Minibinder mutations against a peptidase M15C domain-containing protein

The target was a peptidase M15C domain-containing protein.

Target sequence: MINSRKIDDLLPVVQDKARKFLELCHENDIDILITSTYRDAESQNALYAQGRTQPGKIVTNAKAGESWHNHRCAFDVVPIVNGKACWDTKNPVWQTIGSLGKEAGLEWAGDWKRFKEFPHFQYTGGKTLAQLRNGERVA

Starting binder sequence: QEKLSPKETAKKVSALLAEGEKKGKMIKAYDAAAELVEEQGYSAELAKEIRKEIEKLKKGMPKDVQKTLDAFMKSVLNNQ

Folding the sequences together gives this model.
Amino acid sequence: MINSRKIDDLLPVVQDKARKFLELCHENDIDILITSTYRDAESQNALYAQGRTQPGKIVTNAKAGESWHNHRCAFDVVPIVNGKACWDTKNPVWQTIGSLGKEAGLEWAGDWKRFKEFPHFQYTGGKTLAQLRNGERVA
Amino acid sequence: QEKLSPKETAKKVSALLAEGEKKGKMIKAYDAAAELVEEQGYSAELAKEIRKEIEKLKKGMPKDVQKTLDAFMKSVLNNQ
């Protein structure tokens, strides 16, 4: 059971983009705390069970294979400004890091029309989750 | 270096995160705390003790700190 926070556990193409993203943010005086990268199927199902068949708050609606994290294609962050984590999505820093992520070649889930996820960045290579679950690869 | 009990591990995790918040060094503290959990080996008992210590640490903290601590718990849940 794996629930990683390490860039090294992303696909190589995603690692390159994540590192560029961190560099761009740092150049803008924003440090990035990476809180999640790869999650395996067992780990994803354990998170899904929380607040359903297990105690706690609901933290995800994705089952195994239904998260880009399961395919080494996504990571979650929080920006650190002046030594403090900023979770307030109304703070302009979120639009700044969203734009920097896109400059690095990532998709920012803060742009999603439904179920926005401001901490979430990903690279899909034009694939769907269904394609990946059926054995296709991003790279 | 020595294997710690789940309770000892959880208390050290809490202390690292508390000091990181106090000193504005949360990235390093978060990573060091996560590495300690990895070094000691994940277990259901360790997860329970970490949750207990983190819930105590959250009391009286600003909302942004509480959310960071929640993210930490999510990131170390069920690792092996």

All structures were computer models, and every effect on binding was predicted from them rather than measured.

The first mutant carried K67R, in binder helix 4, where the lysine lay against W87 in a target loop. The predicted effect was strongly negative. The mutant could not be placed reliably on the target. Arginine keeps the positive charge, so its longer reach and broad tip may have fitted poorly beside the tryptophan.

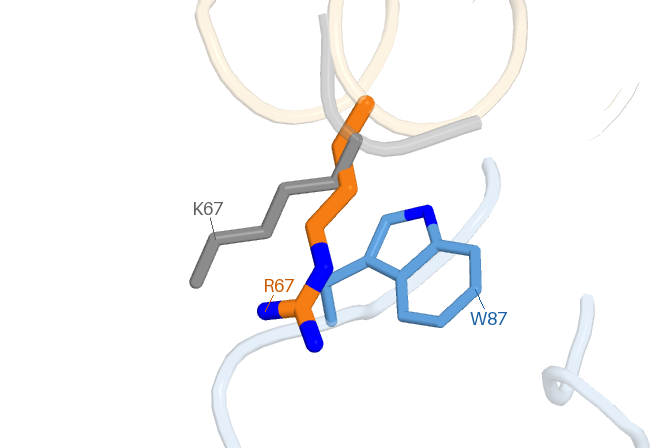
Binder mutation K67R beside target W87, with the old side chain gray, the new one orange and target residues blue. Only one of the repeated predictions is pictured each time, with dashes for its possible hydrogen bonds; the discussion ignores those that don't recur across predictions.

The next mutant combined D64N, K74D and N79R. In helix 4, D64 packed against target W87 and hydrogen-bonded with its backbone, while K74 rested on target L47. N79, in the binder's tail, hydrogen-bonded to the backbone of target N3. This mutant came out far behind in the prediction. Its position was uncertain, and with a charge changed at every site, no single cause could be identified.

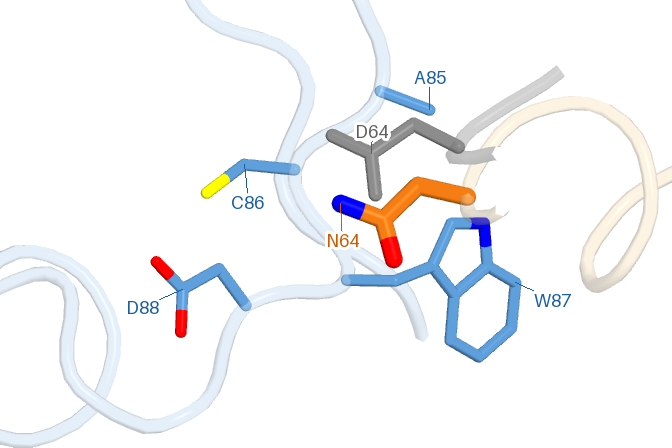
D64N laid onto the earlier design's pose, near target A85, C86, W87 and D88.

K11E, Y30F and K67M were tried together. K11 in helix 1 had no consistent target contact, Y30 in helix 2 lay on target strand residue L33, and K67 lay on W87. The prediction was essentially unchanged, and the starting design was kept. E11 made no lasting contact, M67 still packed against W87, and F30 touched target R5 as well as L33. Binder A34 and E38 lost their contacts with R5, so gains and losses may have cancelled.

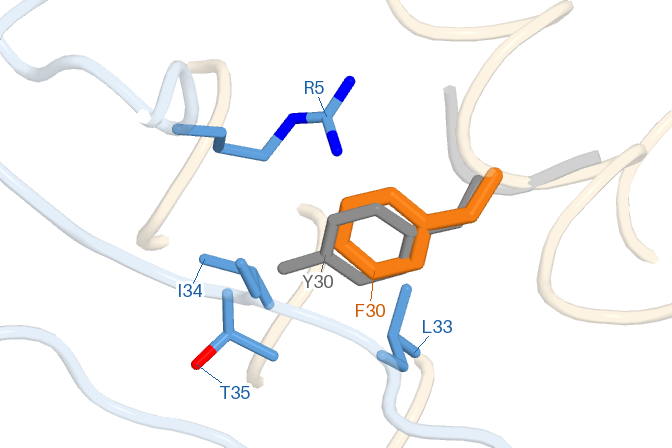
Y30F with target R5, L33, I34 and T35.

K67L put leucine in place of the lysine lying along target W87. It was expected to hurt badly. No dependable binding arrangement emerged. Since methionine had been accommodated, the difficulty was probably leucine's shorter, branched shape rather than its lack of charge.

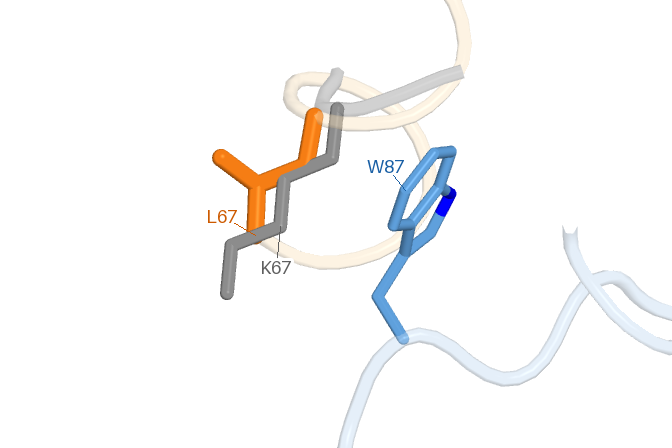
K67L beside target W87, laid onto the earlier design's pose.

Another mutant joined A34V, D64P and N79D. A34 in helix 2 touched target R5, D64 bonded with W87, and N79 bonded to the backbone of N3. The set had a large negative predicted effect and left the binder's placement unresolved. Proline lacks both a backbone NH and aspartate's hydrogen-bonding side chain, making D64P a plausible but unproven cause.

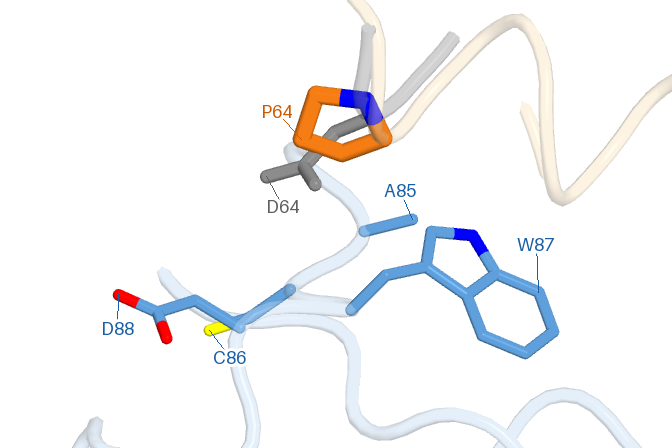
D64P laid onto the earlier design's pose, near target A85, C86, W87 and D88.

E21M, Y30F and K74L altered three helices. E21 in helix 1 formed a salt bridge with target K84, Y30 packed against L33, and K74 against L47. In the prediction, the mutant came out behind. Its contacts could not be read with confidence. Methionine cannot form the K84 salt bridge, which may have mattered, though that mutation was not tested alone.

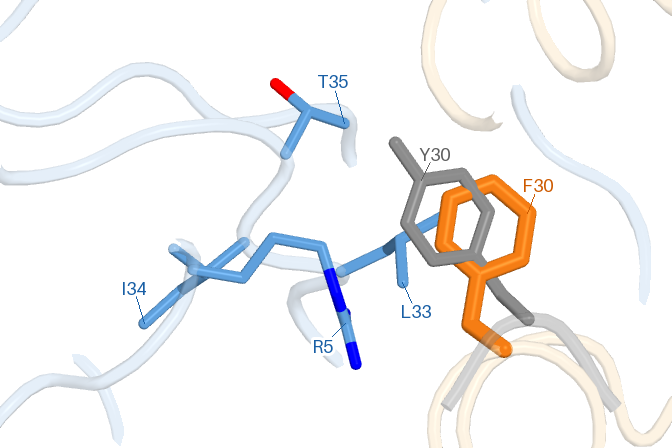
Y30F shown against target R5, L33, I34 and T35.

K67A and S75T both fell in helix 4, where K67 covered target W87 and S75 only grazed N3 and T35. The pair was expected to hurt considerably. The models gave no trustworthy pose. Alanine may have been too short to cover the tryptophan, or threonine's extra methyl group may have crowded the interface.

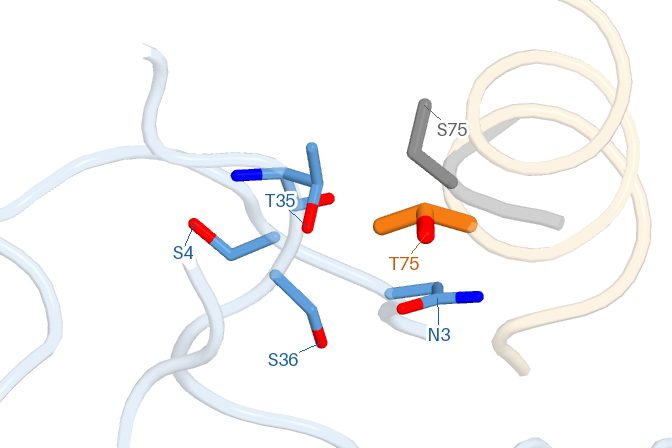
S75T laid onto the earlier design's pose, near target N3, S4, T35 and S36.

D31S and E35M replaced acidic residues in helix 2. Binder D31 formed a salt bridge with target R5, which E35 only brushed. The prediction put this mutant far behind, with no well-defined position on the target. Removing negative charge beside the arginine was a likely reason, although the two mutations were not separated.

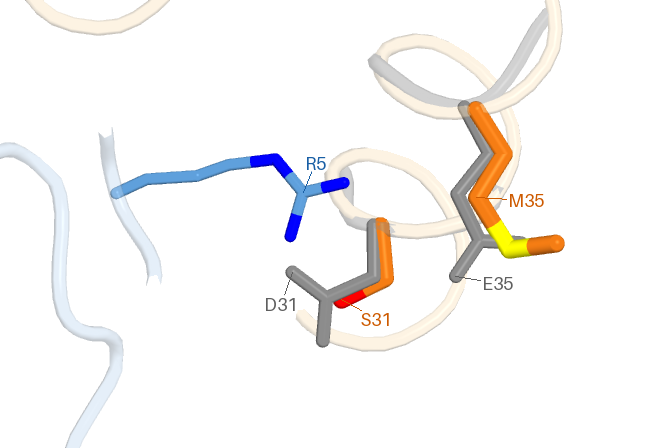
D31S and E35M near target R5, laid onto the earlier design's pose.

T68M changed the helix 4 threonine that hydrogen-bonded to target W87. Its predicted effect was sharply negative. The binder no longer docked convincingly. Methionine is longer and has no hydroxyl, which suggested that this site needed a small hydrogen-bonding side chain.

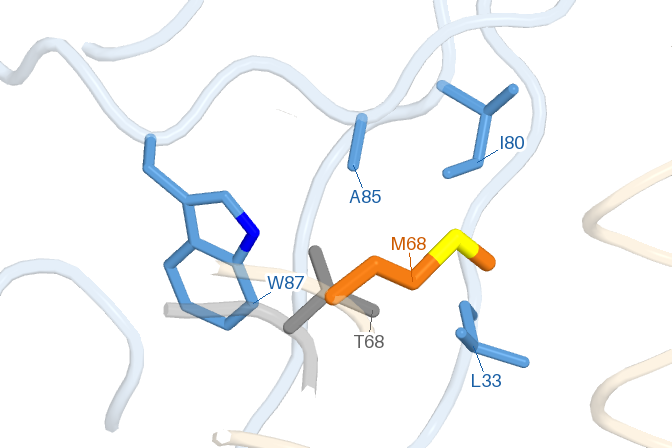
T68M among target L33, I80, A85 and W87.

Y30Q exchanged the aromatic ring resting on target L33 for an amide side chain. This was expected to hurt severely, and the binding mode became uncertain. Tyrosine and phenylalanine had both packed against the leucine, and flexible, polar glutamine probably could not supply the same broad nonpolar surface.

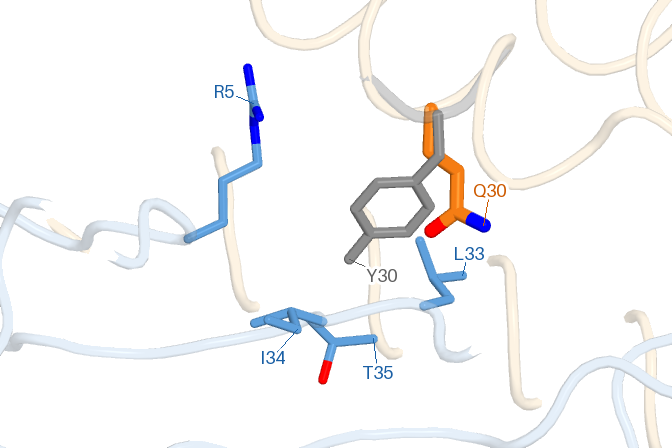
Y30Q laid onto the earlier design's pose, near target R5, L33, I34 and T35.

G41E was paired with K67Q. G41, in the loop after helix 2, had no regular target contact, while K67 packed against W87. The pair came out ahead in the prediction and became the best design so far. Q67 kept the W87 contact and E41 gained none, while binder E38 lost its salt bridge to target K6. Glutamine, like lysine and methionine, may suit the tryptophan because it is slim and flexible. The contacts did not explain the gain, however, and neither mutation could be credited alone.

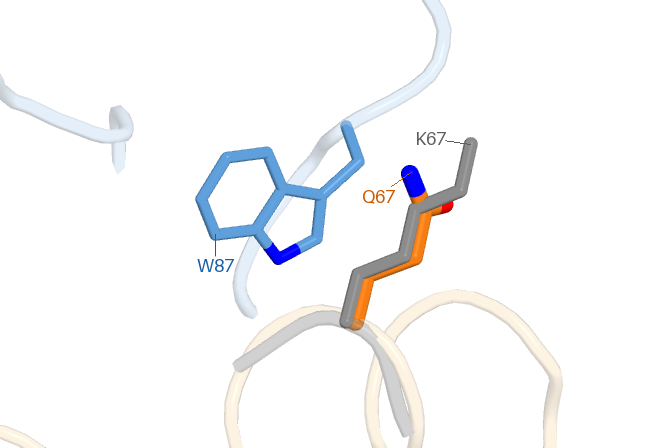
K67Q beside target W87.

T68F and N79M were added to that design. T68 hydrogen-bonded to target W87, and N79 now only skimmed M1 and A46. The predicted effect was heavily negative. No reliable complex was obtained. Phenylalanine, like methionine earlier, replaced the hydroxyl at 68 with bulk, though N79M may also have contributed.

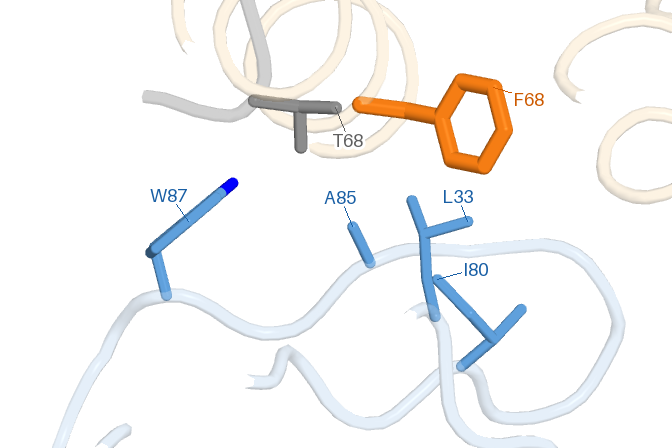
T68F among target L33, I80, A85 and W87.

E38Y and T68Q changed the helix 2 glutamate that paired with target R5 and the threonine bonded to W87. Together they came out far behind the best design so far in the prediction. The binder's orientation was unclear. Tyrosine could not preserve the salt bridge, and glutamine, although polar, may have been too long for position 68.

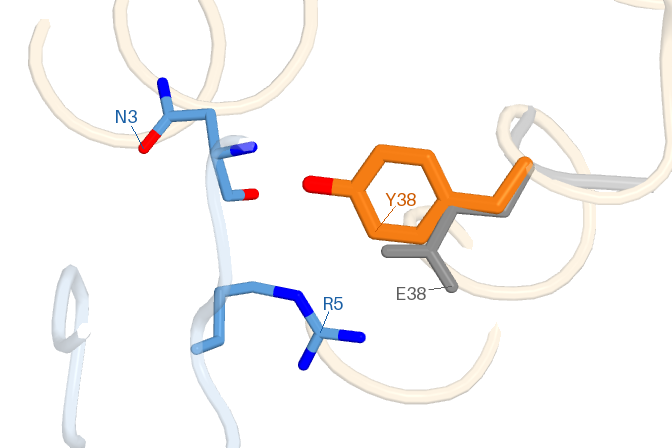
E38Y laid onto the earlier design's pose, near target N3 and R5.

K74L was then tested alone. The lysine packed against target L47, and its backbone hydrogen-bonded to N3. The mutation was expected to help and was carried forward with G41E and K67Q. L74 kept the backbone bond but lost the L47 contact. Nearby, binder N78 gained a backbone hydrogen bond to target S43, and N79 packed against N3. Leucine may have let the binder's tail settle closer, and its earlier setback alongside E21M and Y30F probably depended on that context.

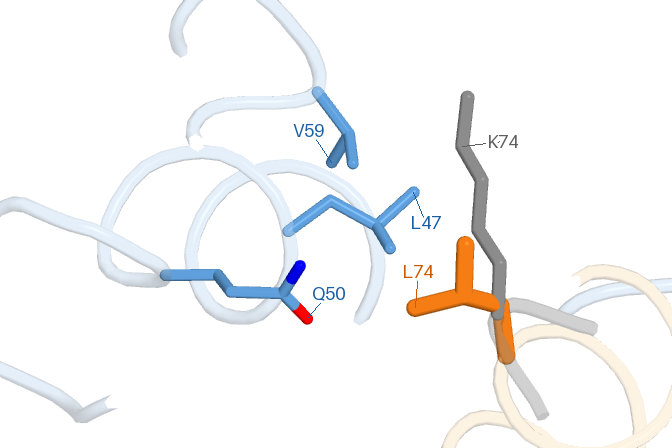
K74L with target L47, Q50 and V59.

D31G, D64W and L77P were introduced together. D31 paired with target R5, D64 bonded to and packed against W87, and L77 in helix 4 lightly touched M1. The predicted effect was negative. G31 lost the salt bridge, W64 lay on target K84 and A85 instead of W87, and P77 made only glancing contacts. Binder N78 and N79 lost their holds on S43 and N3, perhaps because proline disturbed the helix end. New contacts from binder E38 to K6 and Y42 to M1 apparently did not compensate.

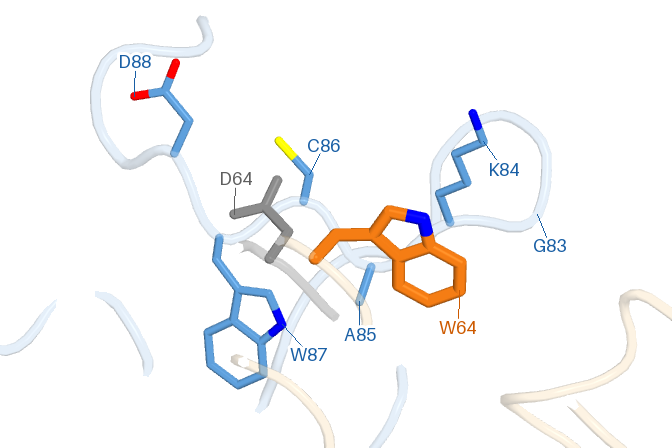
D64W near target G83, K84, A85, C86, W87 and D88.

D64S, Q67M and L74F all lay in helix 4. D64 and Q67 packed against target W87, and the backbones of D64 and L74 bonded to W87 and N3, respectively. The combination was expected to hurt greatly. Those backbone bonds survived and M67 still touched W87, but S64 no longer packed against it. That loss may have contributed, though the contacts did not fully account for so large a drop.

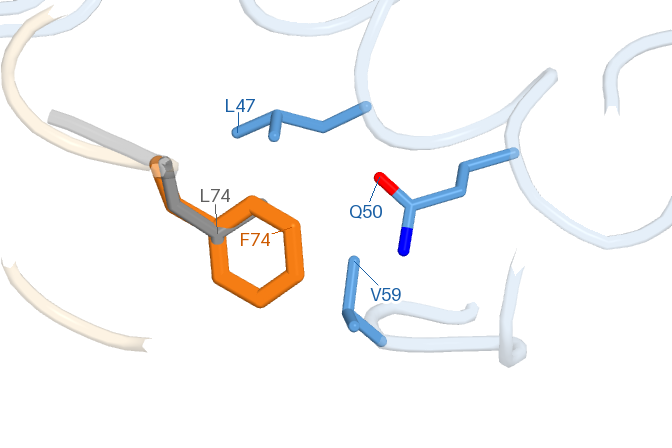
L74F with target L47, Q50 and V59.

T9I changed a helix 1 residue with no persistent target contact. It came out behind in the prediction and was not adopted. I9 did not engage the target either, but the bond from binder N78 to target S43 disappeared. Any effect was presumably indirect.

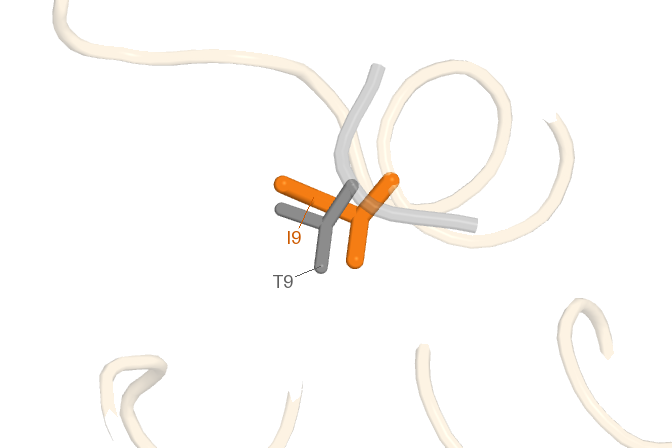
T9I, with no target residue close enough to be drawn.

T9I was also combined with Y30F and L46E. Neither T9 nor L46, in helix 3, contacted the target consistently, while Y30 now packed against both R5 and L33. The predicted effect was positive, and all three were kept. F30 retained the tyrosine's contacts, and I9 and E46 made no stable ones. Binder E21 gained packing on target K84, M26 packed on I80, and K25 formed a backbone-to-backbone hydrogen bond with G83. Binder I27 left target D31 and L33, and A34 left R5. The binder may have shifted toward the G83 loop, but no single mutation could be credited, and T9I alone had been predicted to hurt.

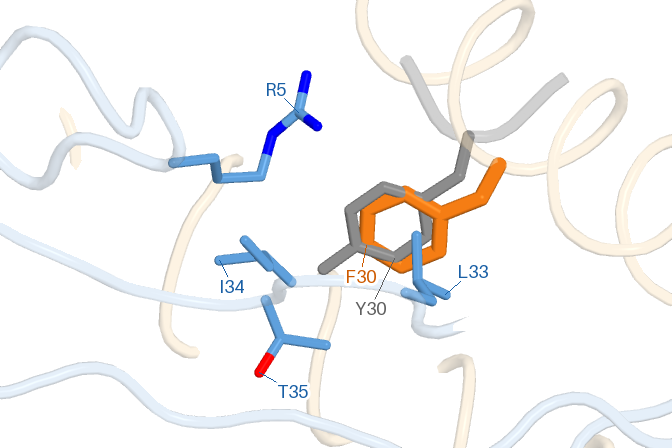
Y30F next to target R5, L33, I34 and T35.

That mutant was the best overall and came out far ahead of the start in the prediction, with a confidently modelled interface. It carried T9I, Y30F, G41E, L46E, K67Q and K74L.

Final binder sequence: QEKLSPKEIAKKVSALLAEGEKKGKMIKAFDAAAELVEEQEYSAEEAKEIRKEIEKLKKGMPKDVQQTLDAFMLSVLNNQ

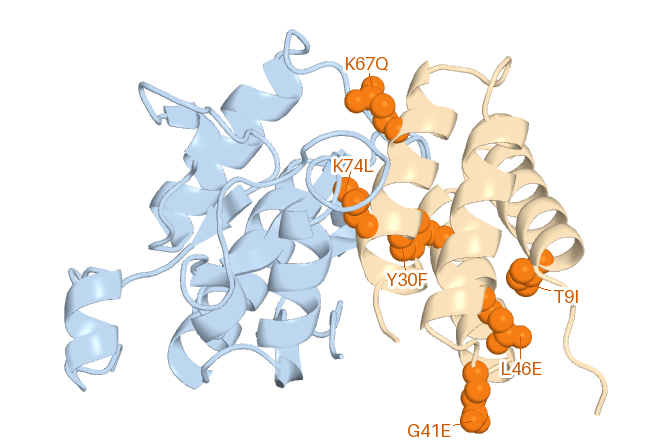
The whole final complex, with the target pale blue, the binder pale orange and side chains that differ from the start as orange spheres.

The predictions favored a binder that surrounded target W87 with aspartate at 64, a slim side chain such as glutamine at 67, threonine at 68 and alanine at 71. They also favored an aromatic ring at 30 against target L33 and R5, with acidic residues at 31 and 38 pairing with R5. Leucine was preferred to lysine at 74, where it finally packed against target V59, while binder N79 held N3. Nonpolar M26 and I27 covered target I80, and the backbone at 25 and 26 bonded to G83.

The clearest things to avoid, according to the predictions, were arginine or leucine at 67, methionine at 68 and glutamine at 30. Other large residues at 68 and replacements of D31, E38, D64 or N79 also fared poorly, though only in combinations, so the case against each was less certain.